Researcher: The target is a Rieske 2Fe-2S domain-containing protein from the Bacteroidota/Chlorobiota group: MSSIPVCSEQDVRSGRGTRVRVNGEDLVLFRVDEHICAVANNCPHQHFAKLHDGLYENGIVTCPMHGWSFDVRTGAPVNAGGRLRTFPAEVRNGTVYVDPGTASSDDGR

The starting design is a 69-residue minibinder: GLSKKEKRNLILKYFKKYPKMFKKLYGEYFDEVKEMLKNYEYSDKELESWLKFVERYVKKKKKEGEIND

The two are predicted to dock like this:
């Protein structure tokens, strides 16, 4: 499945998550340096859809629902268990593209 | 360090001190979150991370001028 356009790159602010809906997937975009990362909004701990309201700093999002933190680039947990689902994302000509059909925390095919 | 009971009570105290802010943050989950905090047996690690989040969130909102105290 190919990537689809989601929003303008300008809509993705630094220092916070930007919630988007992509083919029925509830996702959050995070700016990390020159890149944009896409993750599931559903926190893997007890599955609340609140990561868009999380605290974000230096590539690490902290969910408000129990303070679990994850690296948005890889989905890896920082201070607890679980793995945040990630989605391939890229910026082309100022537009953010996401592949909602290829969710992977392992960079699978 | 604080016991699990002390951590839980501090989180609840923050919710009572800033109820509008935490209701806005948790939205539709706020009642469930309070119930889980009261009734669910969280680990020490879970309560520690939750308390740290609550402390960071209050500090951030005070810096932004959204709350006082």
């Amino acid at each position: 499945m190919s990537s689809i356009p989601v929003c303008s790159e300008q809509d993705v602010r630094s220092g916070r998550g930007t919630r988007v809906r992509v083919n029925g997937e509830d996702l959050v975009l995070f700016r990390v340096d020159e890149h944009i990362c896409a993750v599931a909004n559903n926190c893997p701990h007890q599955h609340f859809a609140k990561l868009h309201d999380g605290l974000y700093e230096n590539g690490i999002v902290t969910c408000p629902m129990h303070g679990w933190s994850f690296d948005v680039r890889t989905g890896a947990p920082v201070n607890a268990g679980g793995r945040l689902r990630t989605f391939p994302a890229e910026v082309r000509n100022g537009t953010v593209y996401v592949d909602p059909g290829t969710a992977s925390s392992d960079d699978g095919r | 360090g604080l016991s699990k009971k002390e951590k839980r009570n501090l989180i609840l105290k923050y919710f009572k001190k800033y109820p509008k802010m935490f209701k806005k943050l948790y939205g539709e989950y706020f009642d469930e979150v309070k119930e889980m905090l009261k009734n669910y047996e969280y680990s020490d690690k879970e309560l520690e991370s939750w308390l740290k989040f609550v402390e960071r969130y209050v500090k951030k909102k005070k810096k932004e001028g959204e709350i006082n105290d």

Where do they meet?

Modeller: Mainly along the target's T62 to G67 stretch, including the loop residues P64, M65 and H66, with F48, K50, D53 and L55 nearby. The binder approaches with helices 2, 3 and 4 and the loop residue Y42. All structures and shifts in binding here are computed, not measured.

Researcher: If we introduce S49P and Y57R into the binder, should we expect it to improve?

Modeller: No, expect a large decline. Both sit in helix 4, where S49 hydrogen-bonds to the backbone of target H66 and Y57 rests against target L55. The mutant has no reliable pose. Proline removes a hydroxyl and tends to disrupt helices, while arginine puts a charge beside a leucine, so either could be responsible.

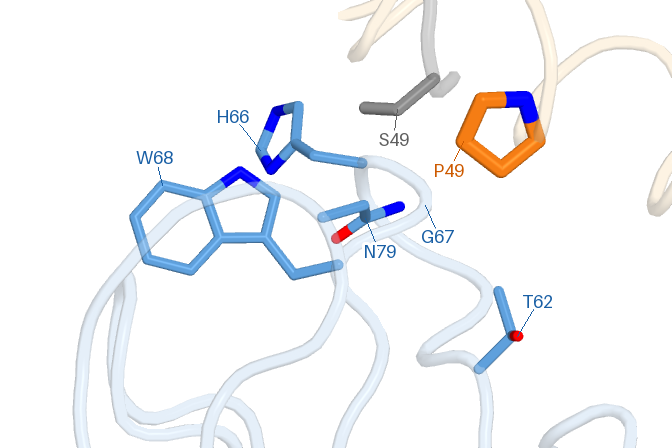
S49P near target H66 and G67, with the old side chain gray, the new one orange and target residues blue. The close-ups each come from a single predicted structure, whose polar contacts are dashed; a bond that most other predictions lack is treated as absent in the text.

Researcher: Which better describes the L25F and M36L mutant: a stronger binder than the running best, still our starting design, or a weaker one?

Modeller: A much weaker one, by prediction. L25, in helix 2, lies against target D53 and P64, and its backbone hydrogen-bonds to target K50. M36, in helix 3, only grazes target Q46 and H66. A phenyl ring may be too bulky at 25, but with paired changes and no dependable pose, that is a guess.

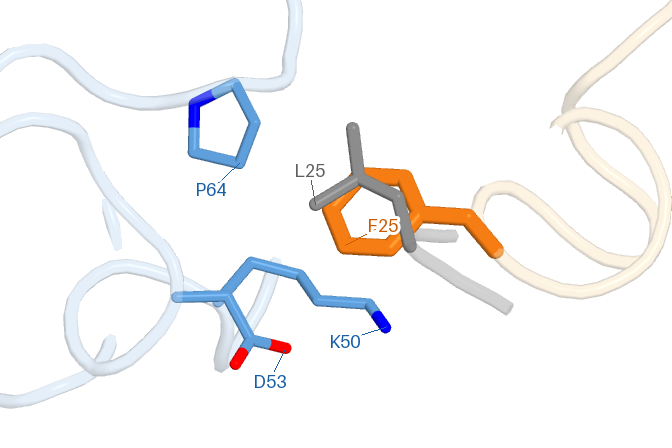
L25F beside target K50, D53 and P64.

Researcher: Should V33I with M36R be considered a gain-of-binding mutant?

Modeller: Yes, it is predicted to gain binding, and becomes the running best. In helix 3, R36 hydrogen-bonds to target Q46, which methionine hardly reached, while I33 touches target M65 less than valine did. Binder W50 also gains a hydrogen bond to the target's M65 backbone. A long polar side chain plausibly suits the glutamine, though neither change is tested alone.

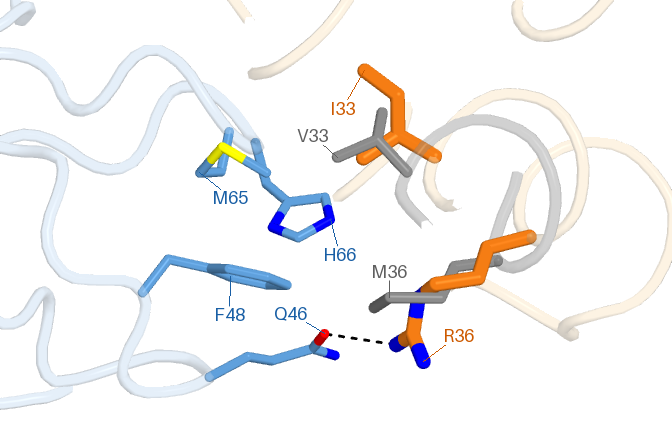
M36R and V33I with target Q46, F48, M65 and H66.

Researcher: If we add E35K and S49T, should we expect improvement?

Modeller: Yes, improvement is expected, and both are carried forward. Position 35, in helix 3, has no lasting target contact with either residue. T49 keeps serine's hydrogen bond to the backbone of target H66 and its packing on target G67. Binder R36 and Y42 actually lose their hydrogen bonds to target Q46 and H66, respectively, so the contacts don't explain the gain.

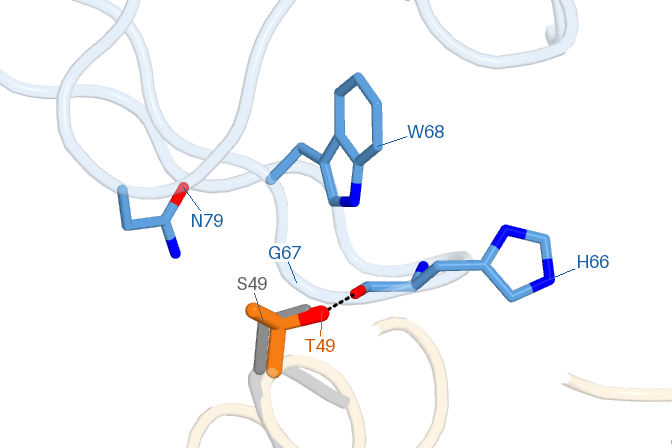
S49T near target H66, G67, W68 and N79.

Researcher: Is Y26F stronger than the running best, or weaker?

Modeller: Weaker, in the prediction. This helix 2 ring still packs against target P64 and M65, but without its hydroxyl it cannot hydrogen-bond to the P64 backbone. Binder W50 shifts its own bond from target M65 to P64, and binder K45 loses one to the backbone of target N79. The hydroxyl appears to help position the binder on the loop.

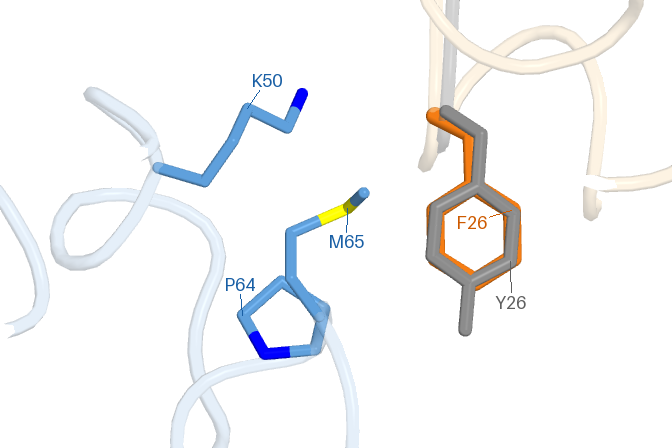
Y26F beside target K50, P64 and M65.

Researcher: Does Y26F combined with Y29W count as a gain of binding?

Modeller: No, it is predicted to lose heavily, and no trustworthy pose emerges. Y29, in helix 3, normally nestles against target F48, K50 and M65. Since Y26F alone costs less, the larger tryptophan probably adds damage, perhaps by crowding those neighbours.

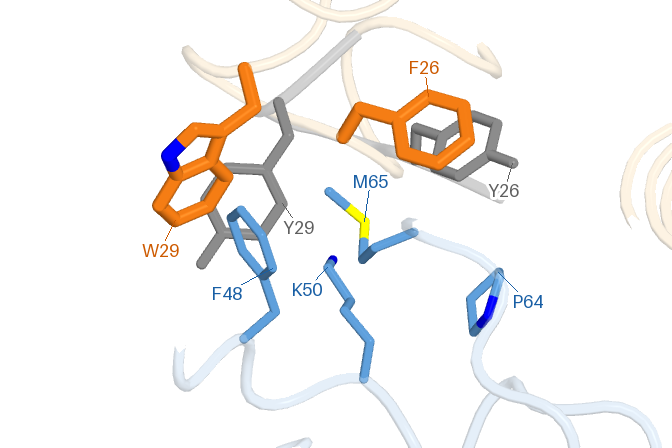
Y29W and Y26F with target F48, K50, P64 and M65.

Researcher: Should we expect W50L with F53M to improve the binder?

Modeller: No, expect a steep decline. Both are in helix 4. W50 packs and hydrogen-bonds at target M65 and H66, while F53 lies across target L55, T62, C63 and P64. The replacements remain hydrophobic but give up flat aromatic surfaces. The mutant's placement is uncertain, and this pair cannot tell us which ring matters.

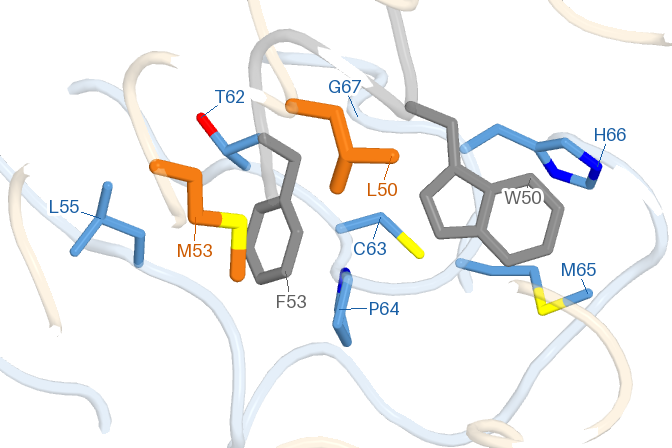
F53M and W50L with target L55 and the T62 to G67 stretch.

Researcher: Which describes Y29D with F53W: stronger or weaker?

Modeller: Far weaker, as modelled, with no convincing pose. Aspartate replaces the ring against target F48 and M65 with a short, charged group. Tryptophan must fit where phenylalanine sat, between target L55 and P64. Lost packing and crowding are both plausible causes.

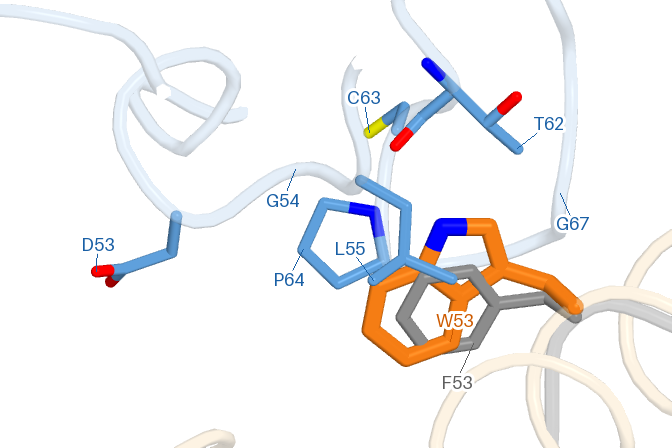
F53W laid onto the earlier design's pose, near target L55, T62, C63 and P64.

Researcher: Should E46K with R56I be considered a gain-of-binding mutant?

Modeller: No, it loses binding in the prediction. In helix 4, E46 hydrogen-bonds to target H45 and Q46, whereas lysine merely rests against target H45 and H66. I56 keeps arginine's packing on target L55 but cannot make its hydrogen bond to target T62. Binder K45 and W50 also lose bonds to the target backbone. The missing polar links probably matter, though I can't divide the cost between the changes.

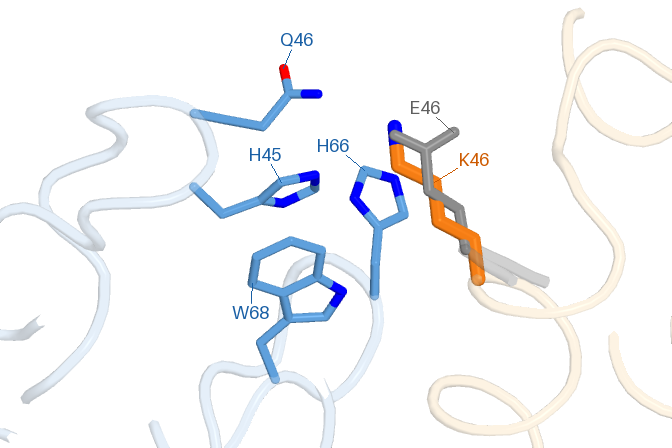
E46K near target H45, Q46 and H66.

Researcher: If we introduce F53Y alone, should we expect improvement?

Modeller: No, expect a decline. The ring still meets target L55, T62 and P64, but trades C63 for G67. Elsewhere, binder I33 regains packing on target M65, and binder R36 and Y42 recover their hydrogen bonds, yet that is not enough. The added hydroxyl may be awkward in this largely nonpolar spot.

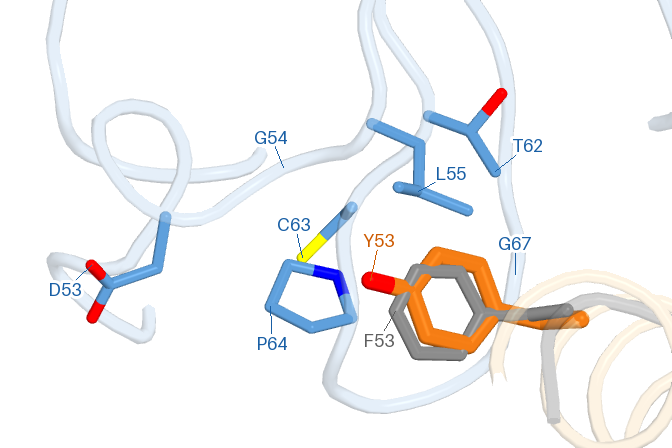
F53Y among target L55, T62, C63, P64 and G67.

Researcher: Is W50T a stronger binder than the running best, or a weaker one?

Modeller: A stronger one, by prediction, and it takes over as the running best. Tryptophan's packing and hydrogen bond at target M65 disappear. Threonine keeps the backbone-to-backbone bond with target H66, still packs there, and adds a side-chain hydrogen bond to that residue's backbone. Binder I33 now settles against target M65. A small hydroxyl-bearing residue seems to suit this exposed backbone better than a bulky ring.

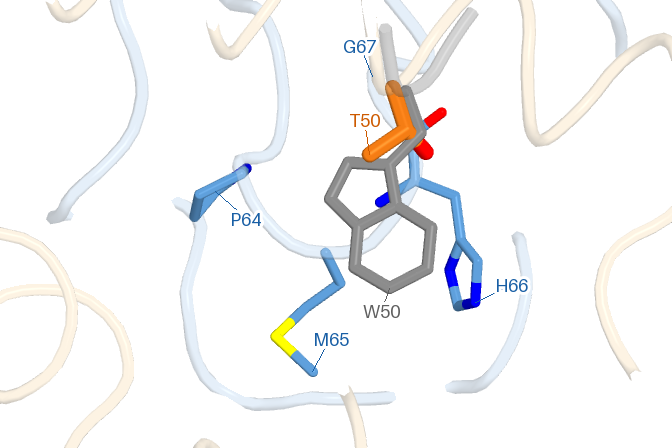
W50T beside target P64, M65, H66 and G67.

Researcher: Does F53V qualify as a gain of binding?

Modeller: No, the predicted loss is large. Valine touches target P64 and G67 but no longer reaches L55, T62 or C63, and binder L25 comes away from target D53. The side chain is probably too short to span the patch, so hydrophobicity alone is not sufficient.

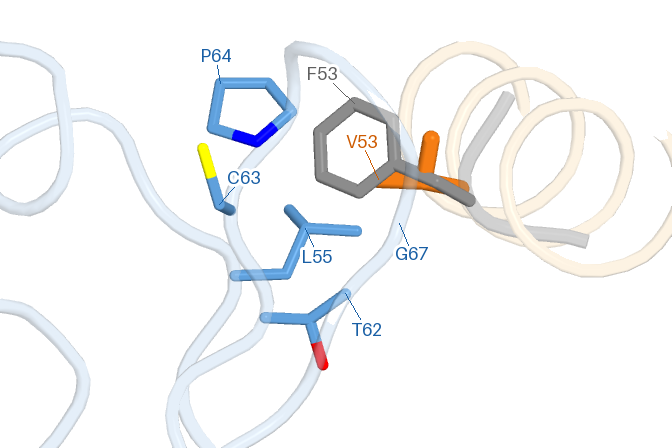
F53V with target L55, T62, C63, P64 and G67.

Researcher: Should we expect E46F with F53L to improve things?

Modeller: No, expect a severe decline, without a reliable pose. Phenylalanine at 46 cannot make glutamate's hydrogen bond to target H45, and leucine at 53 offers less surface to the patch around target L55 and P64. That fits earlier results at both positions, without isolating either change.

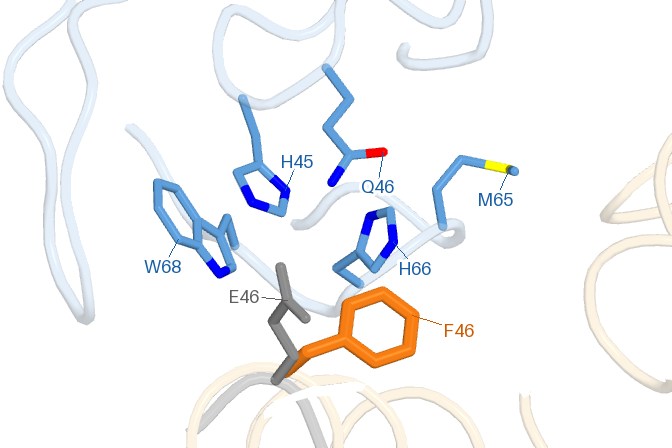
E46F laid onto the earlier design's pose, near target H45, Q46 and H66.

Researcher: Which better describes Y29D with F53Y: stronger or weaker?

Modeller: Much weaker, as computed. D29 keeps contact with target M65 but loses F48 and K50, and binder L25 lets go of target K50 and D53. This happens although Y53 retains all of phenylalanine's partners, adds target G67 and hydrogen-bonds to the target's L55 backbone. F53Y alone was less harmful, albeit before W50T, so losing the ring at 29 probably contributes.

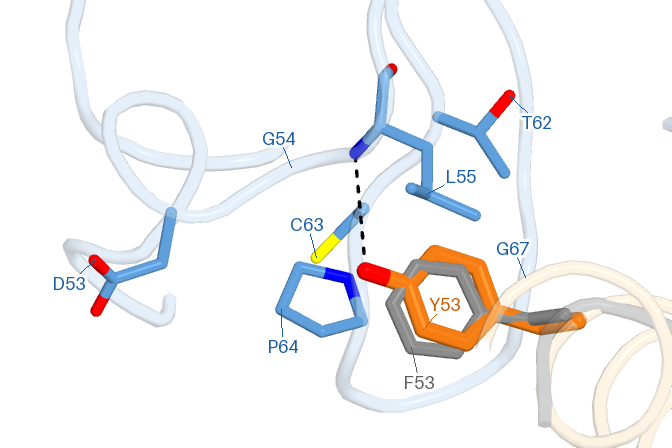
F53Y near target L55, T62, C63, P64 and G67.

Researcher: Should L25A with I33L be considered a gain-of-binding mutant?

Modeller: No, it is predicted to lose a great deal. A25 preserves the backbone hydrogen bond to target K50, which needs no particular side chain, but gives up the packing on target D53 and P64. L33 only brushes target M65. Both changes thin the packing around the loop, and either could drive the loss.

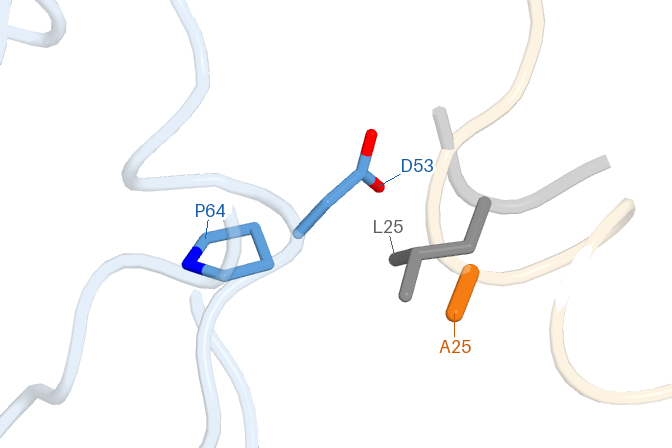
L25A beside target D53 and P64.

Researcher: If we introduce R56K, should we expect the binder to improve?

Modeller: No, expect no meaningful change, so arginine stays. R56 packs against target L55, forms a salt bridge with target E57 and hydrogen-bonds to target T62. Lysine keeps the positive charge but merely skims L55. The contacts don't explain why that costs so little; those polar links may be dispensable.

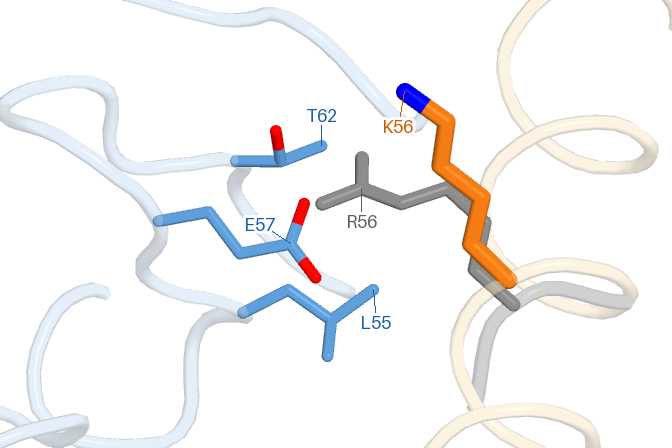
R56K near target L55, E57 and T62.

Researcher: Which design comes out best overall?

Modeller: The one carrying V33I, E35K, M36R, S49T and W50T. It is predicted to bind far better than the start, with a confidently modelled interface: GLSKKEKRNLILKYFKKYPKMFKKLYGEYFDEIKKRLKNYEYSDKELETTLKFVERYVKKKKKEGEIND

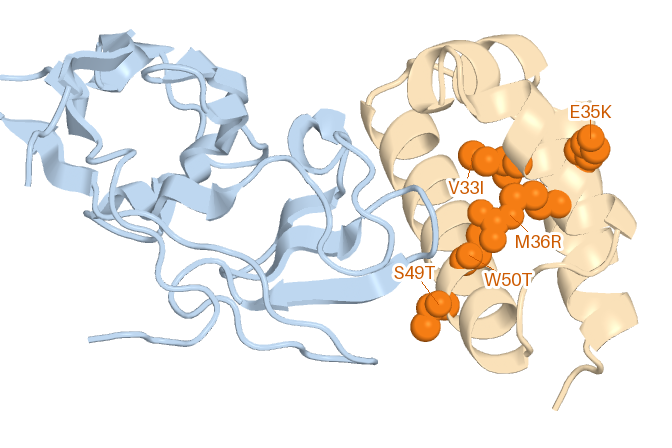
The final complex, with the target pale blue, the binder pale orange and side chains that differ from the start as orange spheres.

Researcher: What does this target want from a binder?

Modeller: The predictions favor close packing around its P64 to H66 loop, with hydrogen bonds to that loop's backbone. On the binder, they favor phenylalanine at 53, spanning target L55 to P64, and tyrosine at 26, with its hydroxyl on the P64 backbone. Threonines at 49 and 50 bond to the target's H66 backbone, though only the one at 50 is shown to help by itself.

Paired changes suggest keeping binder L25 against target D53 and P64, Y29 against target F48, K50 and M65, and E46 beside target H45. Binder I33 packs on target M65, and position 56 accepts arginine or lysine.

The predictions argue against shrinking or enlarging binder F53 or removing the Y26 hydroxyl and, less directly, against resizing L25, putting aspartate or tryptophan at 29, or placing proline in helix 4.